# A Helical Minibinder for a Niabella Alkyl Hydroperoxide Reductase

The target was an alkyl hydroperoxide reductase from Niabella, possibly a single domain of it. Its site joined the N-terminal segment and a largely hydrophobic helix to neighbouring strands and loops. The binder, 90 residues long, addressed it with two helices.

Target sequence: MKLKPRSGIVFLALLLTAACTNKAKEPKPAETATAAADTNMQPAPPPALTEAPSGVMPSFKMVDEKGQFVPLESLKGKKVFVNIWASWCPPCRAEMPSIQNLRKKLGDDKVTFVLLSVDNSFEEATEFKKAHGLKLPIFYPGEQLPVLFNVQAIPSTFIFDEKGTLIRKMEGMENYDTQEYRDLLKG

Starting binder: PSNPNGDLSPEERERARREYREVYEKYQERAEELQRRFQELVRRYRENGGHFSPEDRRRFRRFLRDLRNFQQSFQAFLRALRYFLRRYGQ

Structure prediction before any mutation:
């Protein structure tokens, strides 16, 4: 498969390269424009993030282990258990047995589990899964993380009901192998 | 296990290739939009003697945010694409 970049991508790549070389300082417009000899734009403060309302499942394109796109919103109709993790994260690894036990006790017909890796490559997550015998479905971002999932610490867990309403948010390590979580996900 | 072992069929690979190509095209369209917005900001800046009006400064701030969001999203897409190409080799 060959993908030919058009002028817009080439232009922005050059512009981003200039911005990247000024990473320690806020870029000046002249330094951010590759044709910049003619531009003297003053840098602006970084824009505030715009985000979807909290409490609603975001539209978000992921990929599965086979490399297929899976839109997160296509998983509506079941409760969705999203866990943000990375292979280098010891507390993420420590809670995985409880997530596996929860999944085993519930089965897959009412709840979809989504272990969303924030590793630098998906291979790091798939290699970890293979090496450690992880029996949970892992996914990788196919685009920028939605604001809801751009967490300050991992692991983080988001449980959505069948309509995509957020019903539980958990920051940090947790024991999910409890009657409380079974009732929540059945319920 | 929740993840299937084994590779996509030839038909599934071709469907996935089409989807990756379609998403790449959307990024190209977005990049062209961002390029046009930047060029307009540069033109207005020159016309205003090397300064922005307060409104154009807000437009520039929004442009920088949108550019950073594009970079993050496009890099995430490229990582997913690289994983697909490594797995199915083309």
């Amino acid at each position: 498969m060959k993908l030919k970049p058009r002028s817009g991508i080439v232009f922005l790549a050059l512009l981003l390269t200039a911005a990247c070389t000024n990473k320690a300082k806020e870029p000046k417009p002249a330094e951010t424009a590759t044709a910049a000899a003619d531009t003297n734009m003053q840098p602006a403060p970084p824009p505030a993030l715009t985000e979807a309302p909290s409490g609603v499942m975001p539209s978000f394109k992921m990929v599965d282990e086979k490399g297929q796109f899976v839109p997160l919103e296509s998983l509506k109709g079941k409760k969705v258990f999203v866990n943000i993790w990375a292979s280098w994260c010891p507390p993420c690894r420590a809670e995985m047995p409880s997530i596996q036990n929860l999944r085993k006790k519930l089965g897959d017909d009412k709840v979809t589990f989504v272990l969303l890796s924030v590793d630098n490559s998906f291979e790091e997550a798939t290699e970890f899964k293979k090496a450690h015998g992880l029996k949970l479905p892992i996914f990788y971002p196919g685009e920028q993380l939605p604001v809801l999932f751009n967490v300050q610490a991992i692991p983080s867990t988001f449980i959505f009901d069948e309509k995509g309403t957020l019903i539980r948010k958990m920051e940090g390590m947790e024991n999910y192998d409890t009657q409380e979580y079974r009732d929540l996900l059945k319920g | 296990p929740s993840n299937p072992n084994g590779d996509l069929s030839p038909e599934e690979r071709e469907r996935a290739r089409r989807e990756y190509r379609e998403v790449y095209e959307k990024y190209q369209e977005r990049a062209e939009e961002l390029q046009r917005r930047f060029q307009e900001l540069v033109r207005r800046y020159r016309e205003n003697g090397g300064h922005f009006s307060p409104e154009d400064r807000r437009r520039f701030r929004r442009f920088l945010r949108d550019l950073r969001n594009f970079q993050q999203s496009f890099q995430a897409f490229l990582r997913a694409l690289r994983y697909f190409l490594r797995r199915y080799g083309q």

All structures and binding effects described here were computed rather than measured. Each trial was compared with the best design up to that point, called the parent sequence.

## Trial 1: Arg21Glu and Ala80Val

Arg21, in the binder's first helix, lay against target Met1, and Ala80, in the second, touched target Val63. Predicted binding after these replacements was stronger, and both entered the parent sequence. Glu21 still met Met1, while Val80 also reached target Phe69, Tyr140 and Gly142. Its branched side chain may have filled spare hydrophobic space, though the replacements were not separated.

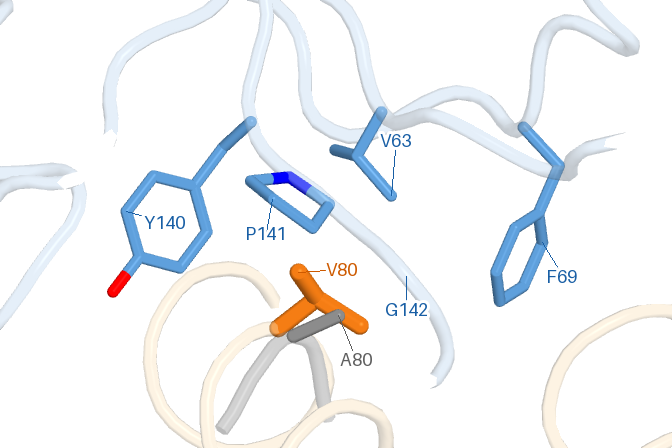
Ala80Val near target Val63, Phe69, Tyr140 and Gly142, with the old side chain gray, the new one orange and target residues blue. These views use one predicted model apiece and draw its polar contacts as dashes; a bond that most other predictions lack is treated as absent in the text.

## Trial 2: Glu21Gly, Gln72His and Tyr83Ile

Glu21 touched target Met1, and Gln72 hydrogen-bonded to target Gln144. Tyr83 bonded to the backbone of target Glu65 and rested against Gly67, Phe122, Glu123 and Thr126. When the three replacements were introduced, the modelled complex was much weaker, and they were discarded. No reliable binding arrangement emerged. Losing the tyrosine's reach was one plausible cause, and glycine's tendency to loosen helices another.

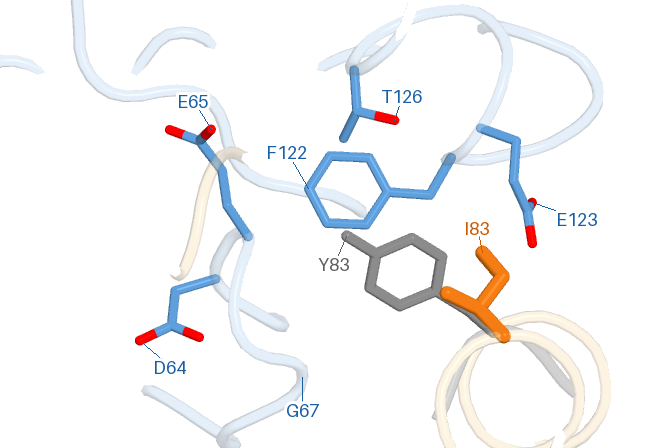
Tyr83Ile laid onto the earlier design's pose, near target Glu65, Gly67 and Phe122.

## Trial 3: Gln35Tyr, Gln72Thr and Tyr83Leu

Gln35 lay against Gly8 and Phe11 of the target helix; Gln72 and Tyr83 had the contacts just described. With these replacements, predicted binding was far looser, and the parent sequence stood. The binder's position was again uncertain. Leucine, like isoleucine, lacks tyrosine's ring and hydroxyl, but the other replacements could have contributed.

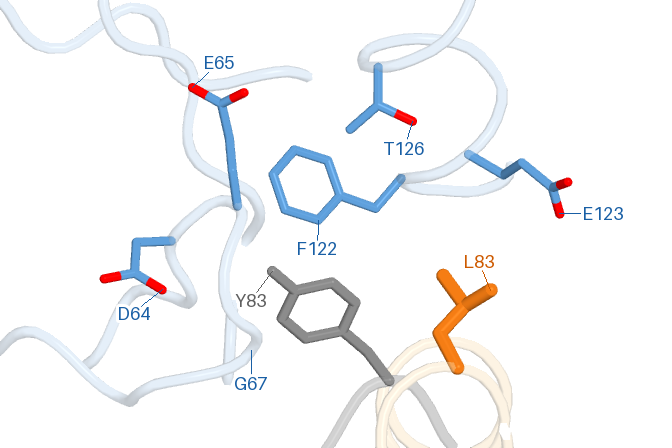
Tyr83Leu near target Glu65, Phe122, Glu123 and Thr126.

## Trial 4: Glu19Arg and Gln28Pro

Glu19 touched target Phe69. Gln28 hydrogen-bonded to the backbone of target Lys4 and Arg6 and contacted Pro5 and Ile9. Under this pair, predicted affinity moved sharply downward, and neither was kept. The complex could not be modelled with confidence. Proline was the likelier culprit, since it disrupts helices and cannot supply glutamine's hydrogen bonds.

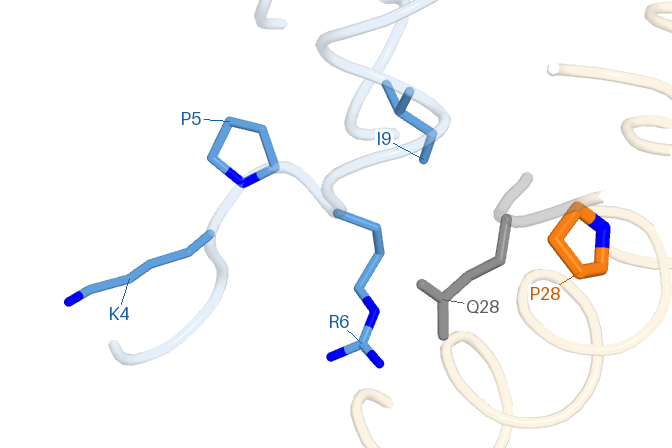
Gln28Pro beside target Lys4, Pro5, Arg6 and Ile9.

## Trial 5: Phe38Trp

Phe38, in the first helix, rested on target Phe11 and Leu15. Computed binding after Phe38Trp was much weaker, so phenylalanine stayed. Tryptophan touched the same residues, leaving the loss unexplained by contacts; its larger ring may have fitted poorly.

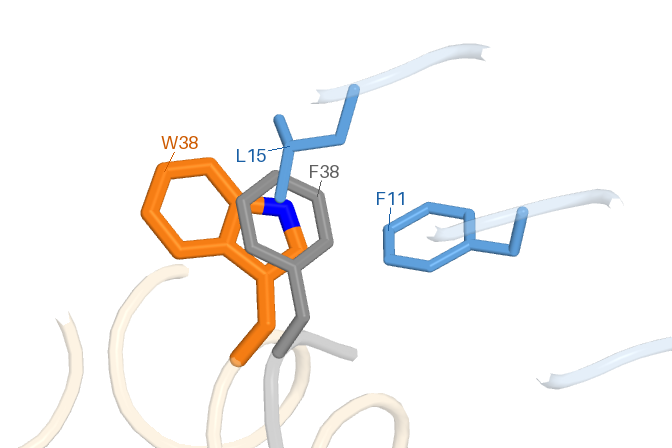
Phe38Trp against target Phe11 and Leu15.

## Trial 6: Phe77Gln

Phe77, in the second helix, lay against target Phe69. When Phe77Gln was introduced, the predicted complex was far weaker, and the replacement was dropped. No dependable pose was found. A polar amide was probably a poor substitute for a ring in this aromatic pairing.

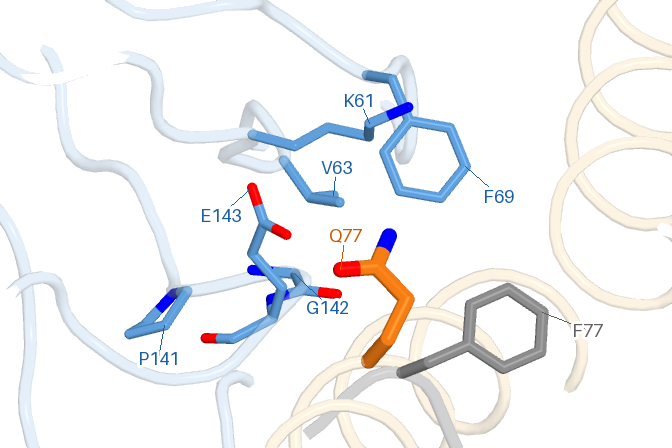
Phe77Gln laid onto the earlier design's pose, near target Val63 and Phe69.

## Trial 7: Ser73Asp

Ser73 touched Gln144 in a target loop and hydrogen-bonded to its backbone. Introducing Ser73Asp gave much tighter predicted binding, and it joined the parent sequence. Aspartate kept the backbone bond, and its carboxylate may have been a better acceptor. Yet it sat near the like-charged target Glu143, and binder Gln72 lost its bond to Gln144, so the contacts did not readily explain the gain.

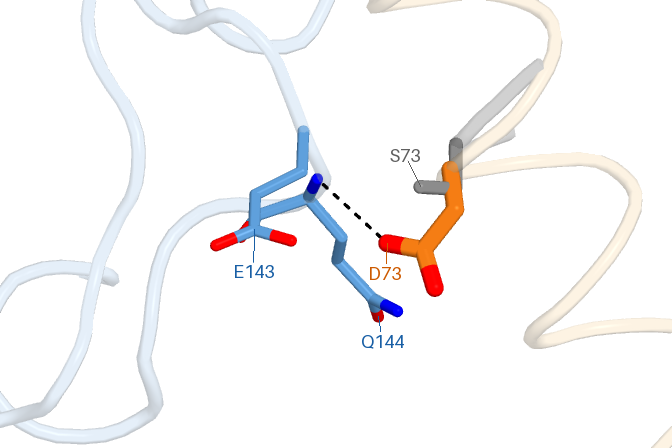
Ser73Asp beside target Glu143 and Gln144.

## Trial 8: Glu21Met and Arg87Glu

Glu21 touched target Met1, and Arg87 lay along target Lys66. Under these replacements, modelled affinity moved downward, and both were set aside. Met21 reached target Leu3 as well as Met1, but Glu87 made no lasting contact, despite a charge complementary to lysine, and binder Gln28 left target Pro5. The lost packing may have outweighed the added contact.

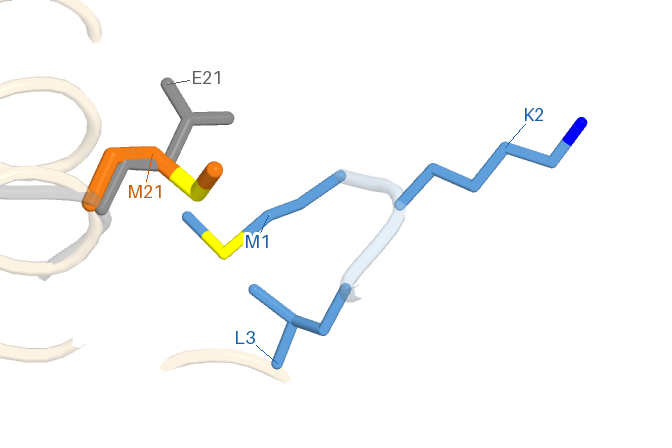
Glu21Met near target Met1, Lys2 and Leu3.

## Trial 9: Ala31Lys and Leu85Tyr

Ala31 sat against target Gly8, Ile9 and Leu12, and Leu85 touched target Met1. Predicted binding after this pair was far weaker, leaving the parent sequence unchanged. The binder had no well-defined placement. A long, charged lysine probably suited the close hydrophobic approach badly, although the bulkier tyrosine could also have interfered.

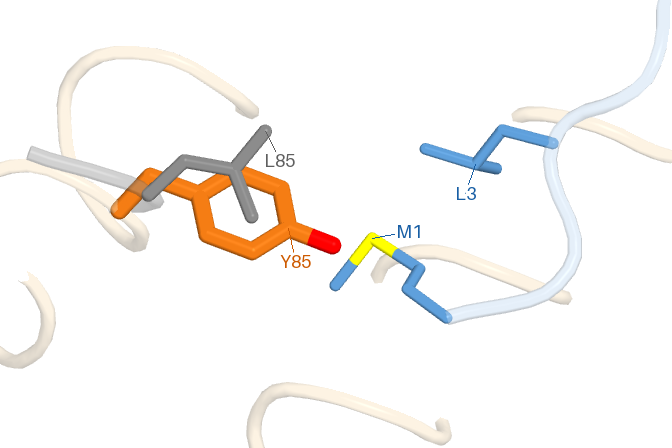
Leu85Tyr laid onto the earlier design's pose, near target Met1 and Leu3.

## Trial 10: Val23Glu, Gln71Leu and Ala76Tyr

Val23 touched target Phe69, Gln71 target Leu16, and Ala76 target Glu143. When all three replacements were introduced, the modelled complex was tighter, and this variant became the parent sequence. Glu23 kept Phe69 and added a salt bridge with target Lys61. Leu71 gave Leu16 a hydrophobic partner, and Tyr76 spread along the target from Tyr140 to Gln144. Nearby, binder Arg79 gained a bond to the backbone of target Asn120. Each replacement was plausibly helpful, but none was tested alone.

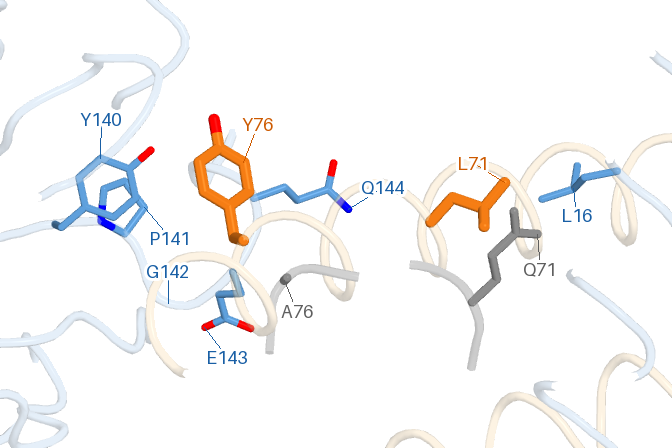
Ala76Tyr and Gln71Leu with target Tyr140 to Gln144 and Leu16.

## Trial 11: Tyr83Gln

Tyr83 still spanned the target from the Glu65 backbone to the helix bearing Phe122 and Thr126. With Tyr83Gln alone, predicted binding was much looser, so tyrosine was retained. Glutamine touched only Phe122; binder Val80 also lost target Gly142, and Glu21 lost a bond to the target's Lys2 backbone. Together with the isoleucine and leucine variants, this suggested that the position needed both a broad ring and a well-placed hydroxyl.

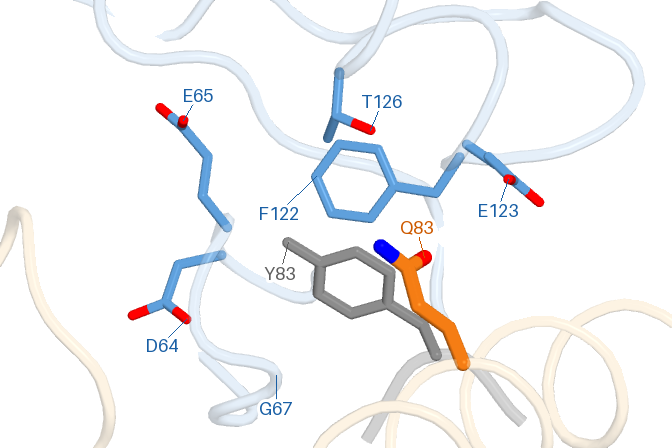
Tyr83Gln near target Glu65, Gly67, Phe122 and Thr126.

## Trial 12: Glu21Lys

In the parent sequence, Glu21 touched target Met1 and bonded to the Lys2 backbone. Under Glu21Lys, computed affinity hardly moved, and glutamate stayed. Lysine only grazed target Met1 and Leu3. Binder Tyr20 gained contact with Met1, while Tyr24 lost its bond to the Leu3 backbone. The target's terminus seemed able to accommodate either charge.

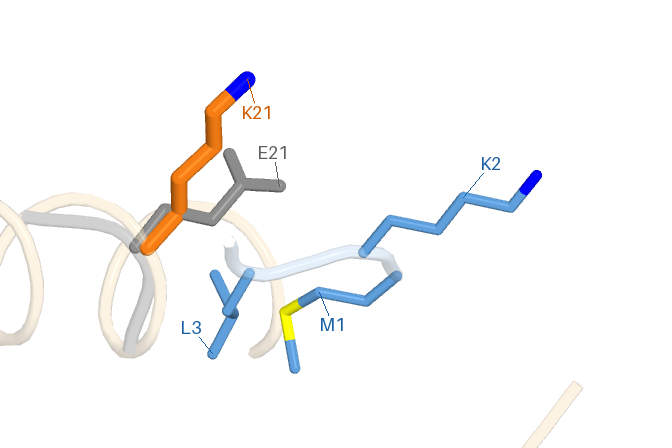
Glu21Lys near target Met1, Lys2 and Leu3.

## Trial 13: Ser2Thr

Ser2, in the binder's opening loop, touched target Lys66. Predicted binding after Ser2Thr was about the same, and the replacement was not adopted. Threonine made no persistent contact, suggesting that this peripheral interaction contributed little.

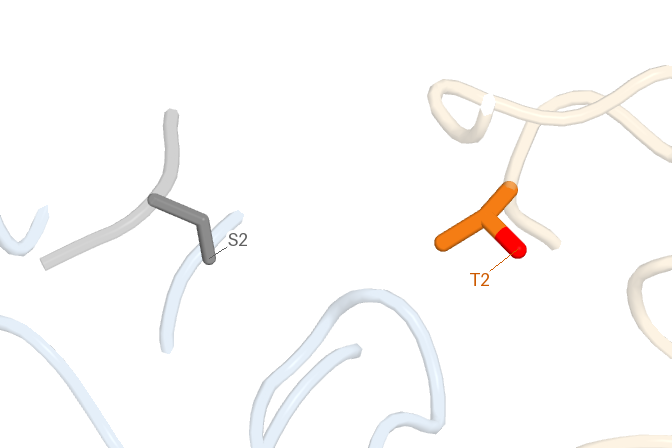
Ser2Thr, with the old binder laid onto the new pose and no target residue close enough to be drawn.

## Trial 14: Ser2Leu, Glu25Arg and Asp73Asn

Ser2 touched target Lys66, Glu25 formed a salt bridge with target Arg6, and Asp73 bonded to both the backbone and side chain of target Gln144. When these replacements were introduced, the predicted complex was weaker, and none was carried forward. Leu2 and Arg25 had no stable partners, and Asn73 kept its packing but only the backbone bond. Binder Glu21, Tyr24 and Gln28 also lost contacts along the target's N-terminus. Arginine facing Arg6 may have unsettled that segment, though the loss of aspartate could also have mattered.

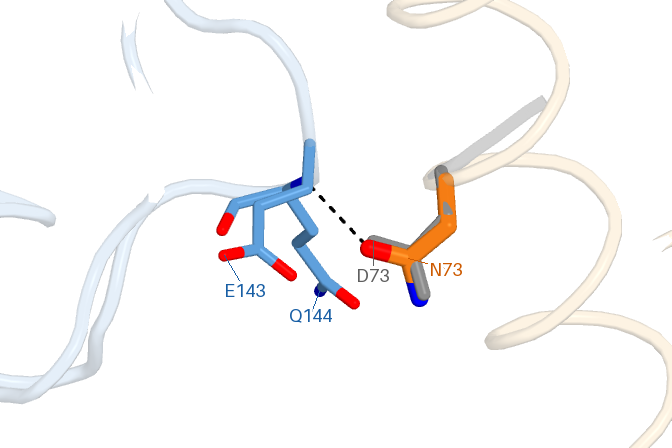
Asp73Asn beside target Glu143 and Gln144.

## Trial 15: Glu21Arg

This replacement restored the starting residue where Glu21 met target Met1 and the Lys2 backbone. Introducing it left predicted binding essentially steady, and the parent sequence was kept. Arginine brushed Met1 and Leu3, with the same shifts at binder Tyr20 and Tyr24 that lysine had produced. This tolerance suggested that Val80 had supplied the gain in trial 1, although the background had since changed.

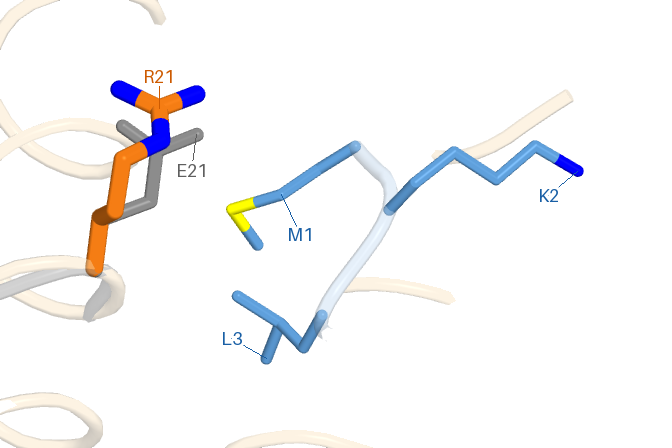
Glu21Arg near target Met1, Lys2 and Leu3.

## What the Target Asked of a Binder

The best design came from trial 10 and carried Arg21Glu, Val23Glu, Gln71Leu, Ser73Asp, Ala76Tyr and Ala80Val. Its interface was modelled with confidence, and its predicted binding was far stronger than at the start.

Final binder: PSNPNGDLSPEERERARREYEEEYEKYQERAEELQRRFQELVRRYRENGGHFSPEDRRRFRRFLRDLRNFLQDFQYFLRVLRYFLRRYGQ

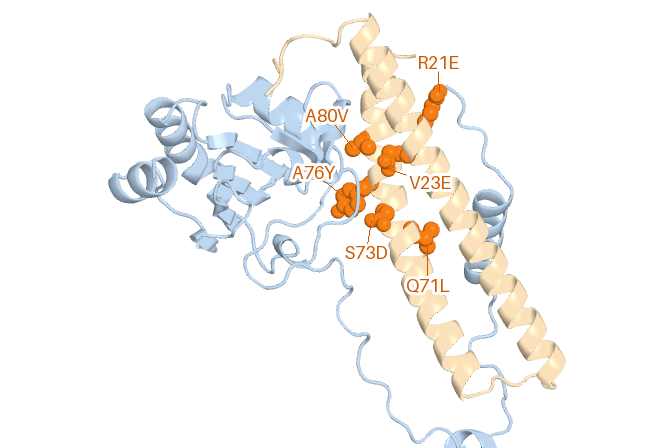
The final complex, with the target pale blue, the binder pale orange and side chains that differ from the start as orange spheres.

Single replacements gave the clearest guidance. The predictions favored binder Tyr83 between target Glu65 and Phe122, Phe77 against target Phe69, Phe38 on target Phe11 and Leu15, and Asp73 at target Gln144. They disfavored glutamine at 77 or 83 and the larger tryptophan at 38.

Less directly, they favored hydrophobic binder residues at 71 and 80, tyrosine at 76, and glutamates at 23 and 25 facing target Lys61 and Arg6. They also supported keeping a small residue at 31, the hydrogen-bonding Gln28, and Arg87 along target Lys66. Helix-breaking residues and a bulky charge against the target's hydrophobic helix appeared only in much poorer variants and seemed best avoided. Binder position 21 tolerated either charge, and position 2 accepted serine or threonine.